# Side-chain substitutions in a minibinder for GreA

The target is transcription elongation factor GreA from Bacillus licheniformis.

Target sequence: MAQEKVFPMTETGKKKLEEELEYLKTVKRKEVVERIKVARSFGDLSENSEYDSAKEEQAFVEGRITTLDNMIRNAKIIEDDGANSDIVSLGKTVTFTELPDGEEESYTIVGSAEADPFEGKISNDSPIAKSLLGKQVGDEVTVQTPGGEMLVKIVKIS

Starting binder: PSREEKIRRGRKRFIFQIAIMGPGQFRGLAQIIREALKDVLTEEQKRELEDLISETIEYIEKEGPEKLYESPAFKELIKFVRRIIEEAAQ

All structures and outcomes here are computed predictions, not measurements.

1. The binder's loop residue Gln25 grazes target Ser112, Ala115, Pro117 and Ser123, while its Arg82, in helix 4, hydrogen-bonds to the backbone of target Gly147. How does Q25V/R82L compare with the starting design, our incumbent? It is predicted to fall far short. Val25 rests on target Pro117, but Leu82 only brushes Gly147, and binder Ile18 leaves target Thr145 and Pro146. Losing the hydrogen bond may matter, though either substitution could be responsible.

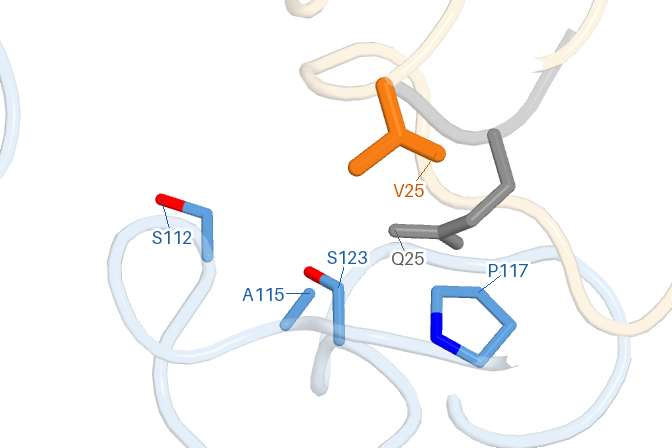
Q25V, with the old side chain in gray, the new one in orange, and target Ser112, Ala115, Pro117 and Ser123 in blue. Each close-up shows one of several predicted models, with close polar atoms joined by dashes; the description keeps to bonds found in a majority of the models.

2. Binder Ile20, in helix 1, lies against target Tyr107 and Ile122, and binder Ile78, in helix 4, against target Pro146. Would ordering I20F/I78S give us a better binder? No, a far worse one is predicted. The binder can no longer be placed reliably. Phenylalanine may crowd its site, or small, polar serine may leave the proline uncovered.

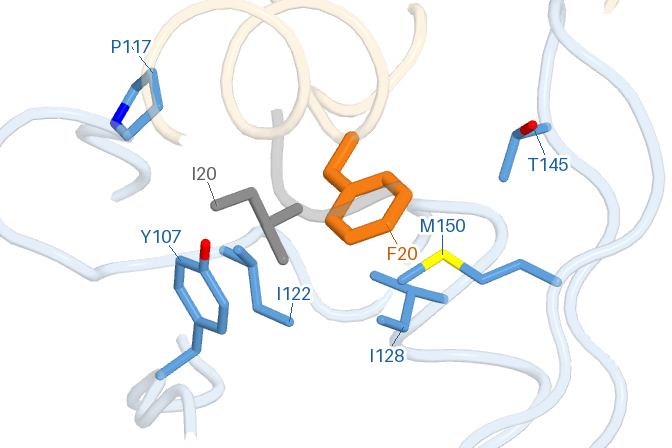
I20F amid target Tyr107, Pro117, Ile122, Ile128, Thr145 and Met150.

3. Binder Phe16, in helix 1, nestles among target Phe96, Glu105, Tyr107 and Met150, and binder Arg82 bonds to target Gly147. Is the F16L/R82F variant a weaker or stronger partner? Weaker, by prediction. Leu16 scarcely reaches Glu105, Tyr107 and Met150, and Phe82 touches Gly147 without a hydrogen bond. Both losses plausibly contribute.

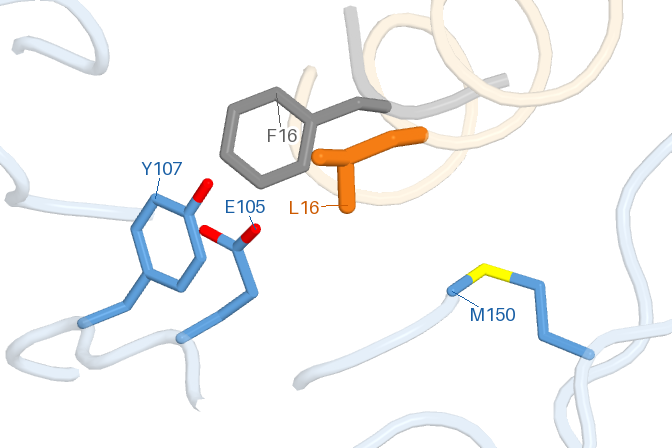
F16L near target Glu105, Tyr107 and Met150, with the old binder laid onto the new pose.

4. With binder Phe16 in that same patch and binder loop residue Pro23 against target Asp125, does F16L/P23E disrupt association? Yes, modelled association suffers. Leu16 keeps target Glu105 and Met150 but loses both aromatic neighbors. Glu23 gains a backbone hydrogen bond with target Asp125 and a salt bridge to target Lys130, yet brings its negative charge near that aspartate. Leucine looks too small in both variants, although neither tests it alone.

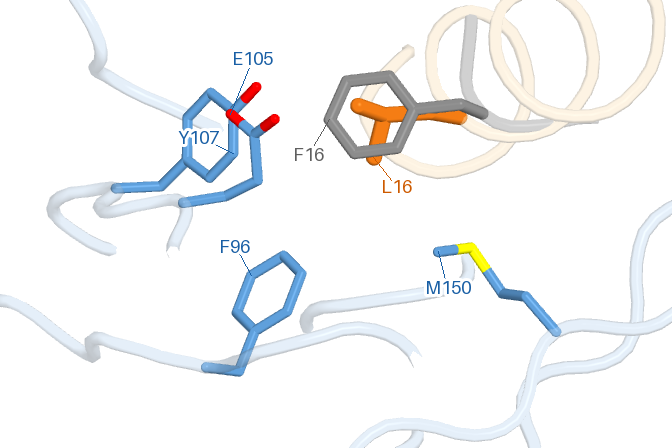
F16L beside target Phe96, Glu105, Tyr107 and Met150.

5. Binder Glu66 sits in a loop with no lasting target contact. How does E66D measure up to the incumbent? It is predicted to roughly match it, and is not kept. Asp66 also stays clear of the target, so shortening this acid probably matters little. Contacts that appear elsewhere bring no evident benefit.

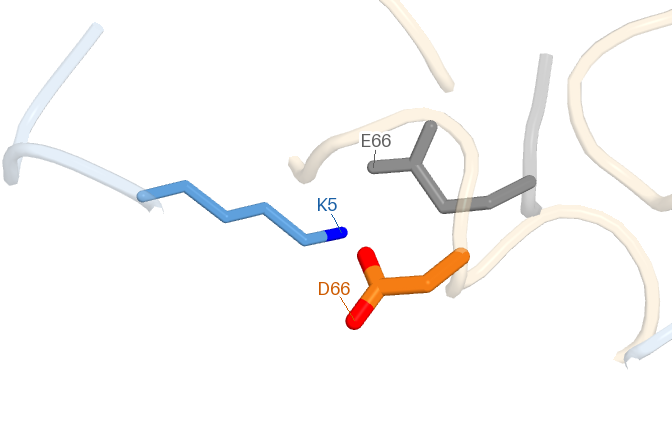
E66D, shown with target Lys5.

6. Binder Gly22, in the loop after helix 1, lightly touches target Asp125 and Ser126. Would G22Y be a better binder to order? No, it is expected to be much worse. No dependable arrangement of the complex emerges. The turn may lack room for a ring, or may need backbone angles that glycine adopts most easily.

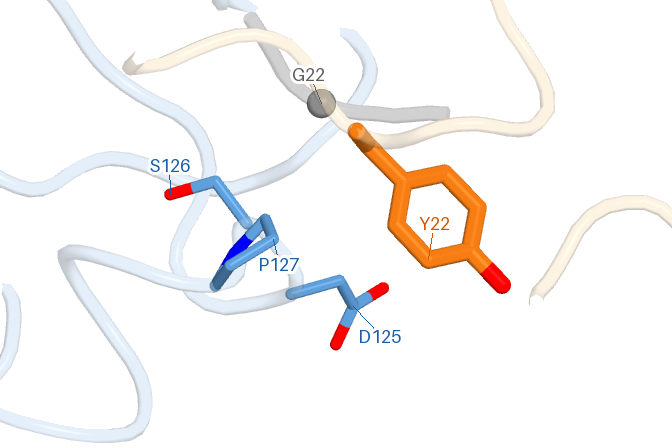
G22Y beside target Asp125, Ser126 and Pro127.

7. Binder Lys12, in helix 1, forms a salt bridge with target Glu98, while binder Glu61, in helix 3, has no regular target partner. Does K12R/E61N make a weaker or stronger partner? Stronger, the prediction suggests, and this becomes the incumbent. Arg12 lies along Glu98 and pairs with both it and target Asp101. Asn61 hydrogen-bonds to the backbone of target Ala59 and touches target Gly63. Either set of contacts could help.

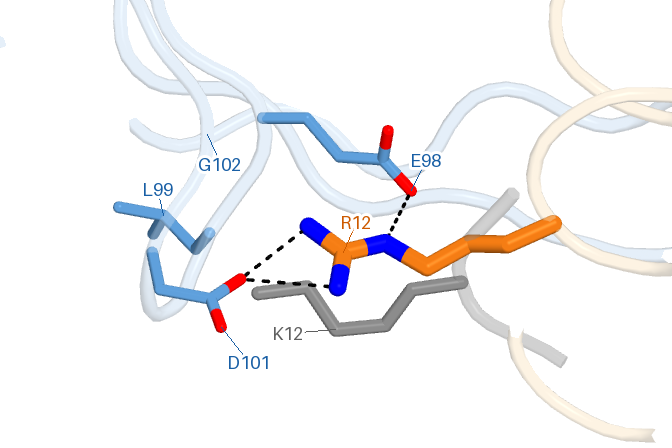
K12R with target Glu98, Leu99, Asp101 and Gly102.

8. Binder Arg12 now spans target Glu98 and Asp101. Does reversing that substitution alone, R12K, disturb association? Yes, slightly, in the prediction, so arginine stays. Lys12 reaches the same acids, and the contacts do not explain the difference. Arginine's broad charged group may simply offer better hydrogen-bond geometry.

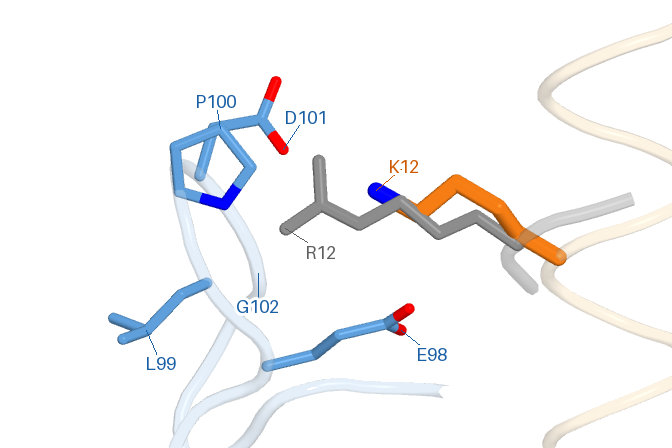
R12K alongside target Glu98 through Gly102.

9. Binder Arg12 holds those acids, and binder Asn61 meets target Ala59 and Gly63. How does R12Y/N61L fare against the incumbent? It is predicted to underperform by a wide margin. Tyr12 leans on target Glu98, Glu105 and Met150 without salt bridges, Leu61 finds no stable contact, and the binder shifts position. The lost polar interactions may have helped keep it aligned.

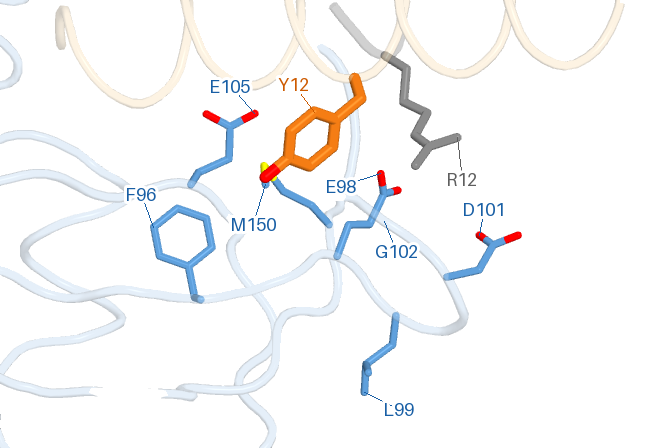
R12Y among target residues including Glu98, Asp101, Glu105 and Met150.

10. Binder Ala19, in helix 1, shares a backbone-to-backbone hydrogen bond with target Ile128, and binder Phe74, in helix 4, covers target Pro146. Would ordering A19Q/F74I improve on what we have? No, predicted binding is far worse. The complex has no trustworthy pose. Glutamine may fit poorly where the backbones meet, though removing the aromatic ring could also hurt.

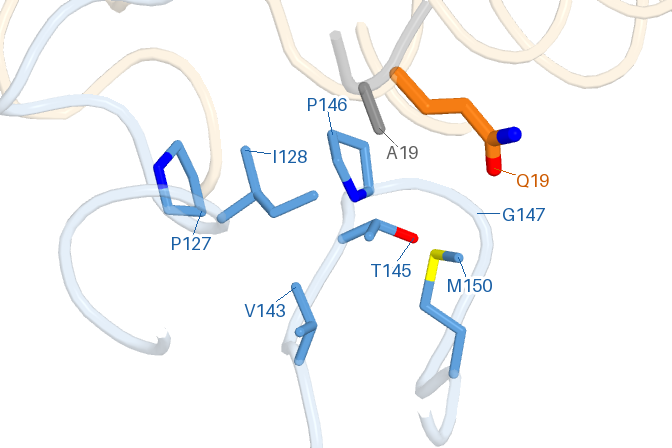
A19Q among target residues including Ile128, Val143, Thr145 and Met150.

11. Binder loop residue Met21 contacts target Pro117, and binder Arg27, in helix 2, contacts target Phe60. Is M21K/R27Y the weaker or stronger partner? Weaker, as modelled. Tyr27 retains Phe60, but Lys21 merely skims target Pro117, Ser126 and Pro127, and binder Ile32 loses target Phe118. A charge may suit this nonpolar patch poorly, though lysine's effect is not isolated.

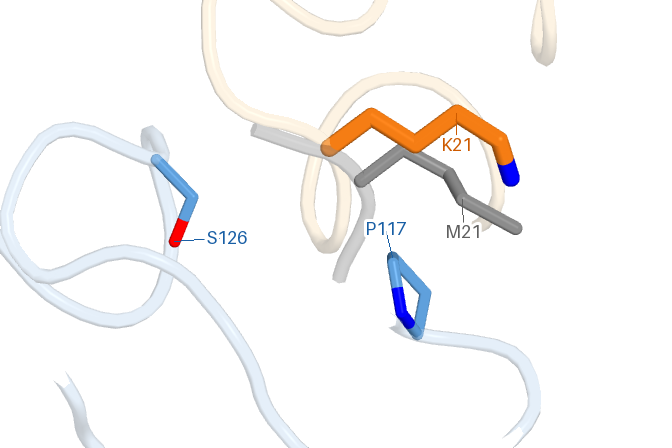
M21K near target Pro117 and Ser126.

12. Binder Gly22 brushes target Ser123, Asp125 and Ser126, whereas binder Ala88, in helix 4, makes no consistent contact. Does G22A/A88L disrupt association? Yes, severely, according to the prediction. Ala22 presses on Asp125, while its neighbors Met21 and Pro23 lose target Pro117 and Asp125, respectively. Leu88 remains off the interface. Suspicion falls on a disturbed loop, but an indirect effect of Leu88 cannot be excluded.

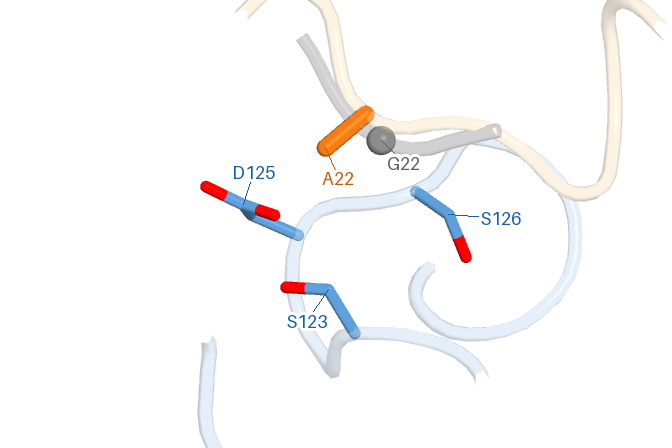
G22A with target Ser123, Asp125 and Ser126.

13. Binder Ala19 bonds to the backbone of target Ile128, and binder Met21 rests on target Pro117. How does A19I/M21H compare with the incumbent? It is expected to do worse. Ile19 keeps the bond and adds packing with target Ile128, Val143 and Met150, and His21 retains Pro117. However, binder Ile18 and Phe74 both leave target Pro146. Extra bulk may displace those neighbors, or histidine may be too polar for its patch.

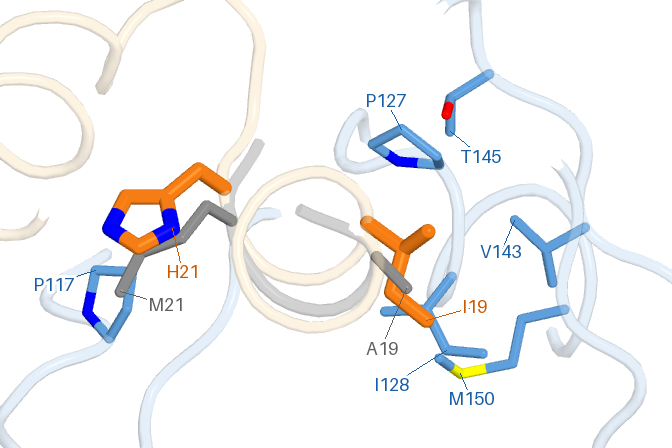
A19I/M21H with target Pro117, Pro127, Ile128, Val143, Thr145 and Met150.

14. Suppose only binder Ala19 changes, at its backbone bond to target Ile128. Would ordering A19E get us a better binder? No, the prediction is for a much worse one, with no well-defined placement on the target. Burying a larger, charged side chain in largely nonpolar surroundings is the likely cost.

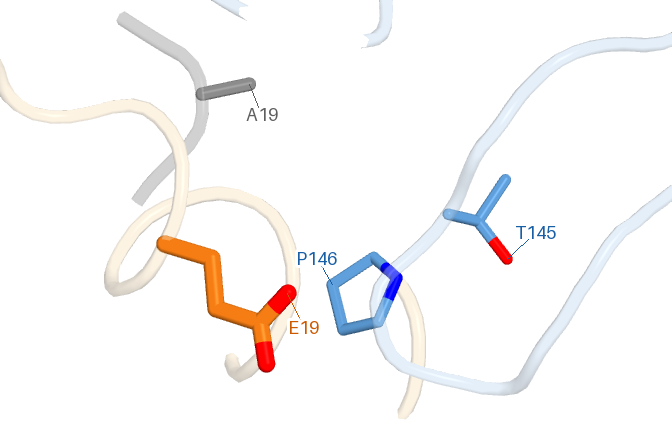
A19E near target Thr145 and Pro146, with the old binder laid onto the new pose.

15. Binder Met21 and Arg27 still touch target Pro117 and Phe60, respectively. Is the M21F/R27L variant a weaker or stronger partner? Stronger, by prediction, and it becomes the incumbent. Phe21 reaches both target Pro117 and Phe118, Leu27 keeps Phe60, and binder Gln25 settles against target Ala115. Aromatic rings pack well with proline and with each other, which may explain the gain, but leucine could share the credit.

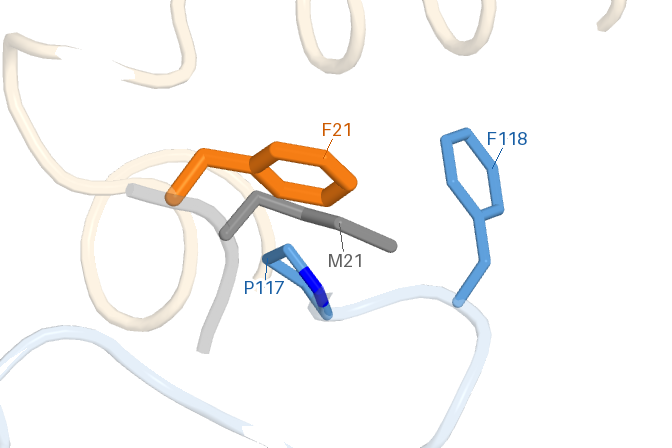
M21F beside target Pro117 and Phe118.

16. Binder Ile18, in helix 1, sits against target Thr145 and Pro146. Does I18L disrupt association? No, predicted association improves slightly, and the substitution is kept. Leu18 contacts only Pro146, so added contacts cannot account for this. Leucine's greater preference for helices is one possible reason.

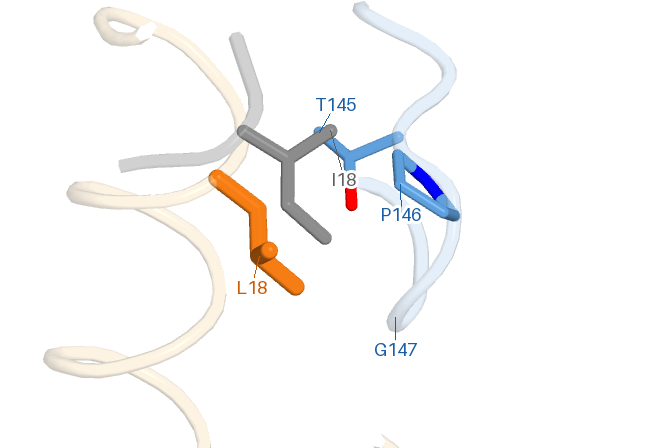
I18L with target Thr145, Pro146 and Gly147.

The best design overall carries K12R/I18L/M21F/R27L/E61N. It is predicted to bind far better than the start, and its interface is modelled with confidence.

Final binder: PSREEKIRRGRRRFIFQLAIFGPGQFLGLAQIIREALKDVLTEEQKRELEDLISETIEYINKEGPEKLYESPAFKELIKFVRRIIEEAAQ

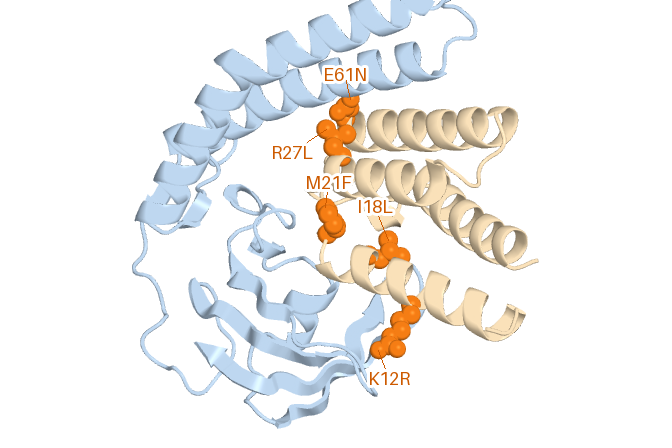
The whole final complex, with the target in pale blue, the binder in pale orange, and side chains that differ from the start as orange spheres.

What, then, does GreA want from a binder? The predictions favor a largely nonpolar face on helix 1: binder Ile15 and Phe16 against target Met150, binder Phe16 and Ile20 against target Tyr107, and a small Ala19 where the backbone meets target Ile128. Binder position 12 does best with a positive charge facing target Glu98 and Asp101, arginine slightly ahead of lysine. Binder Leu18, Tyr69, Phe74 and Ile78 surround target Pro146, while binder Arg82 bonds to the backbone of target Gly147.

They also favor glycine at binder position 22, an aromatic Phe21 over target Pro117 and Phe118, and binder Leu27 and Asn61, both beside target Phe60 in the final model. Those last three gained their places through paired substitutions, so their individual worth is less certain.

The predictions argue most directly against an acid at binder position 19 and a large ring at 22. Paired substitutions further caution against shrinking binder Phe16, enlarging Ile20, putting a charge at 21, removing the charge at 12, or giving up the packing and hydrogen bond around target Pro146 and Gly147.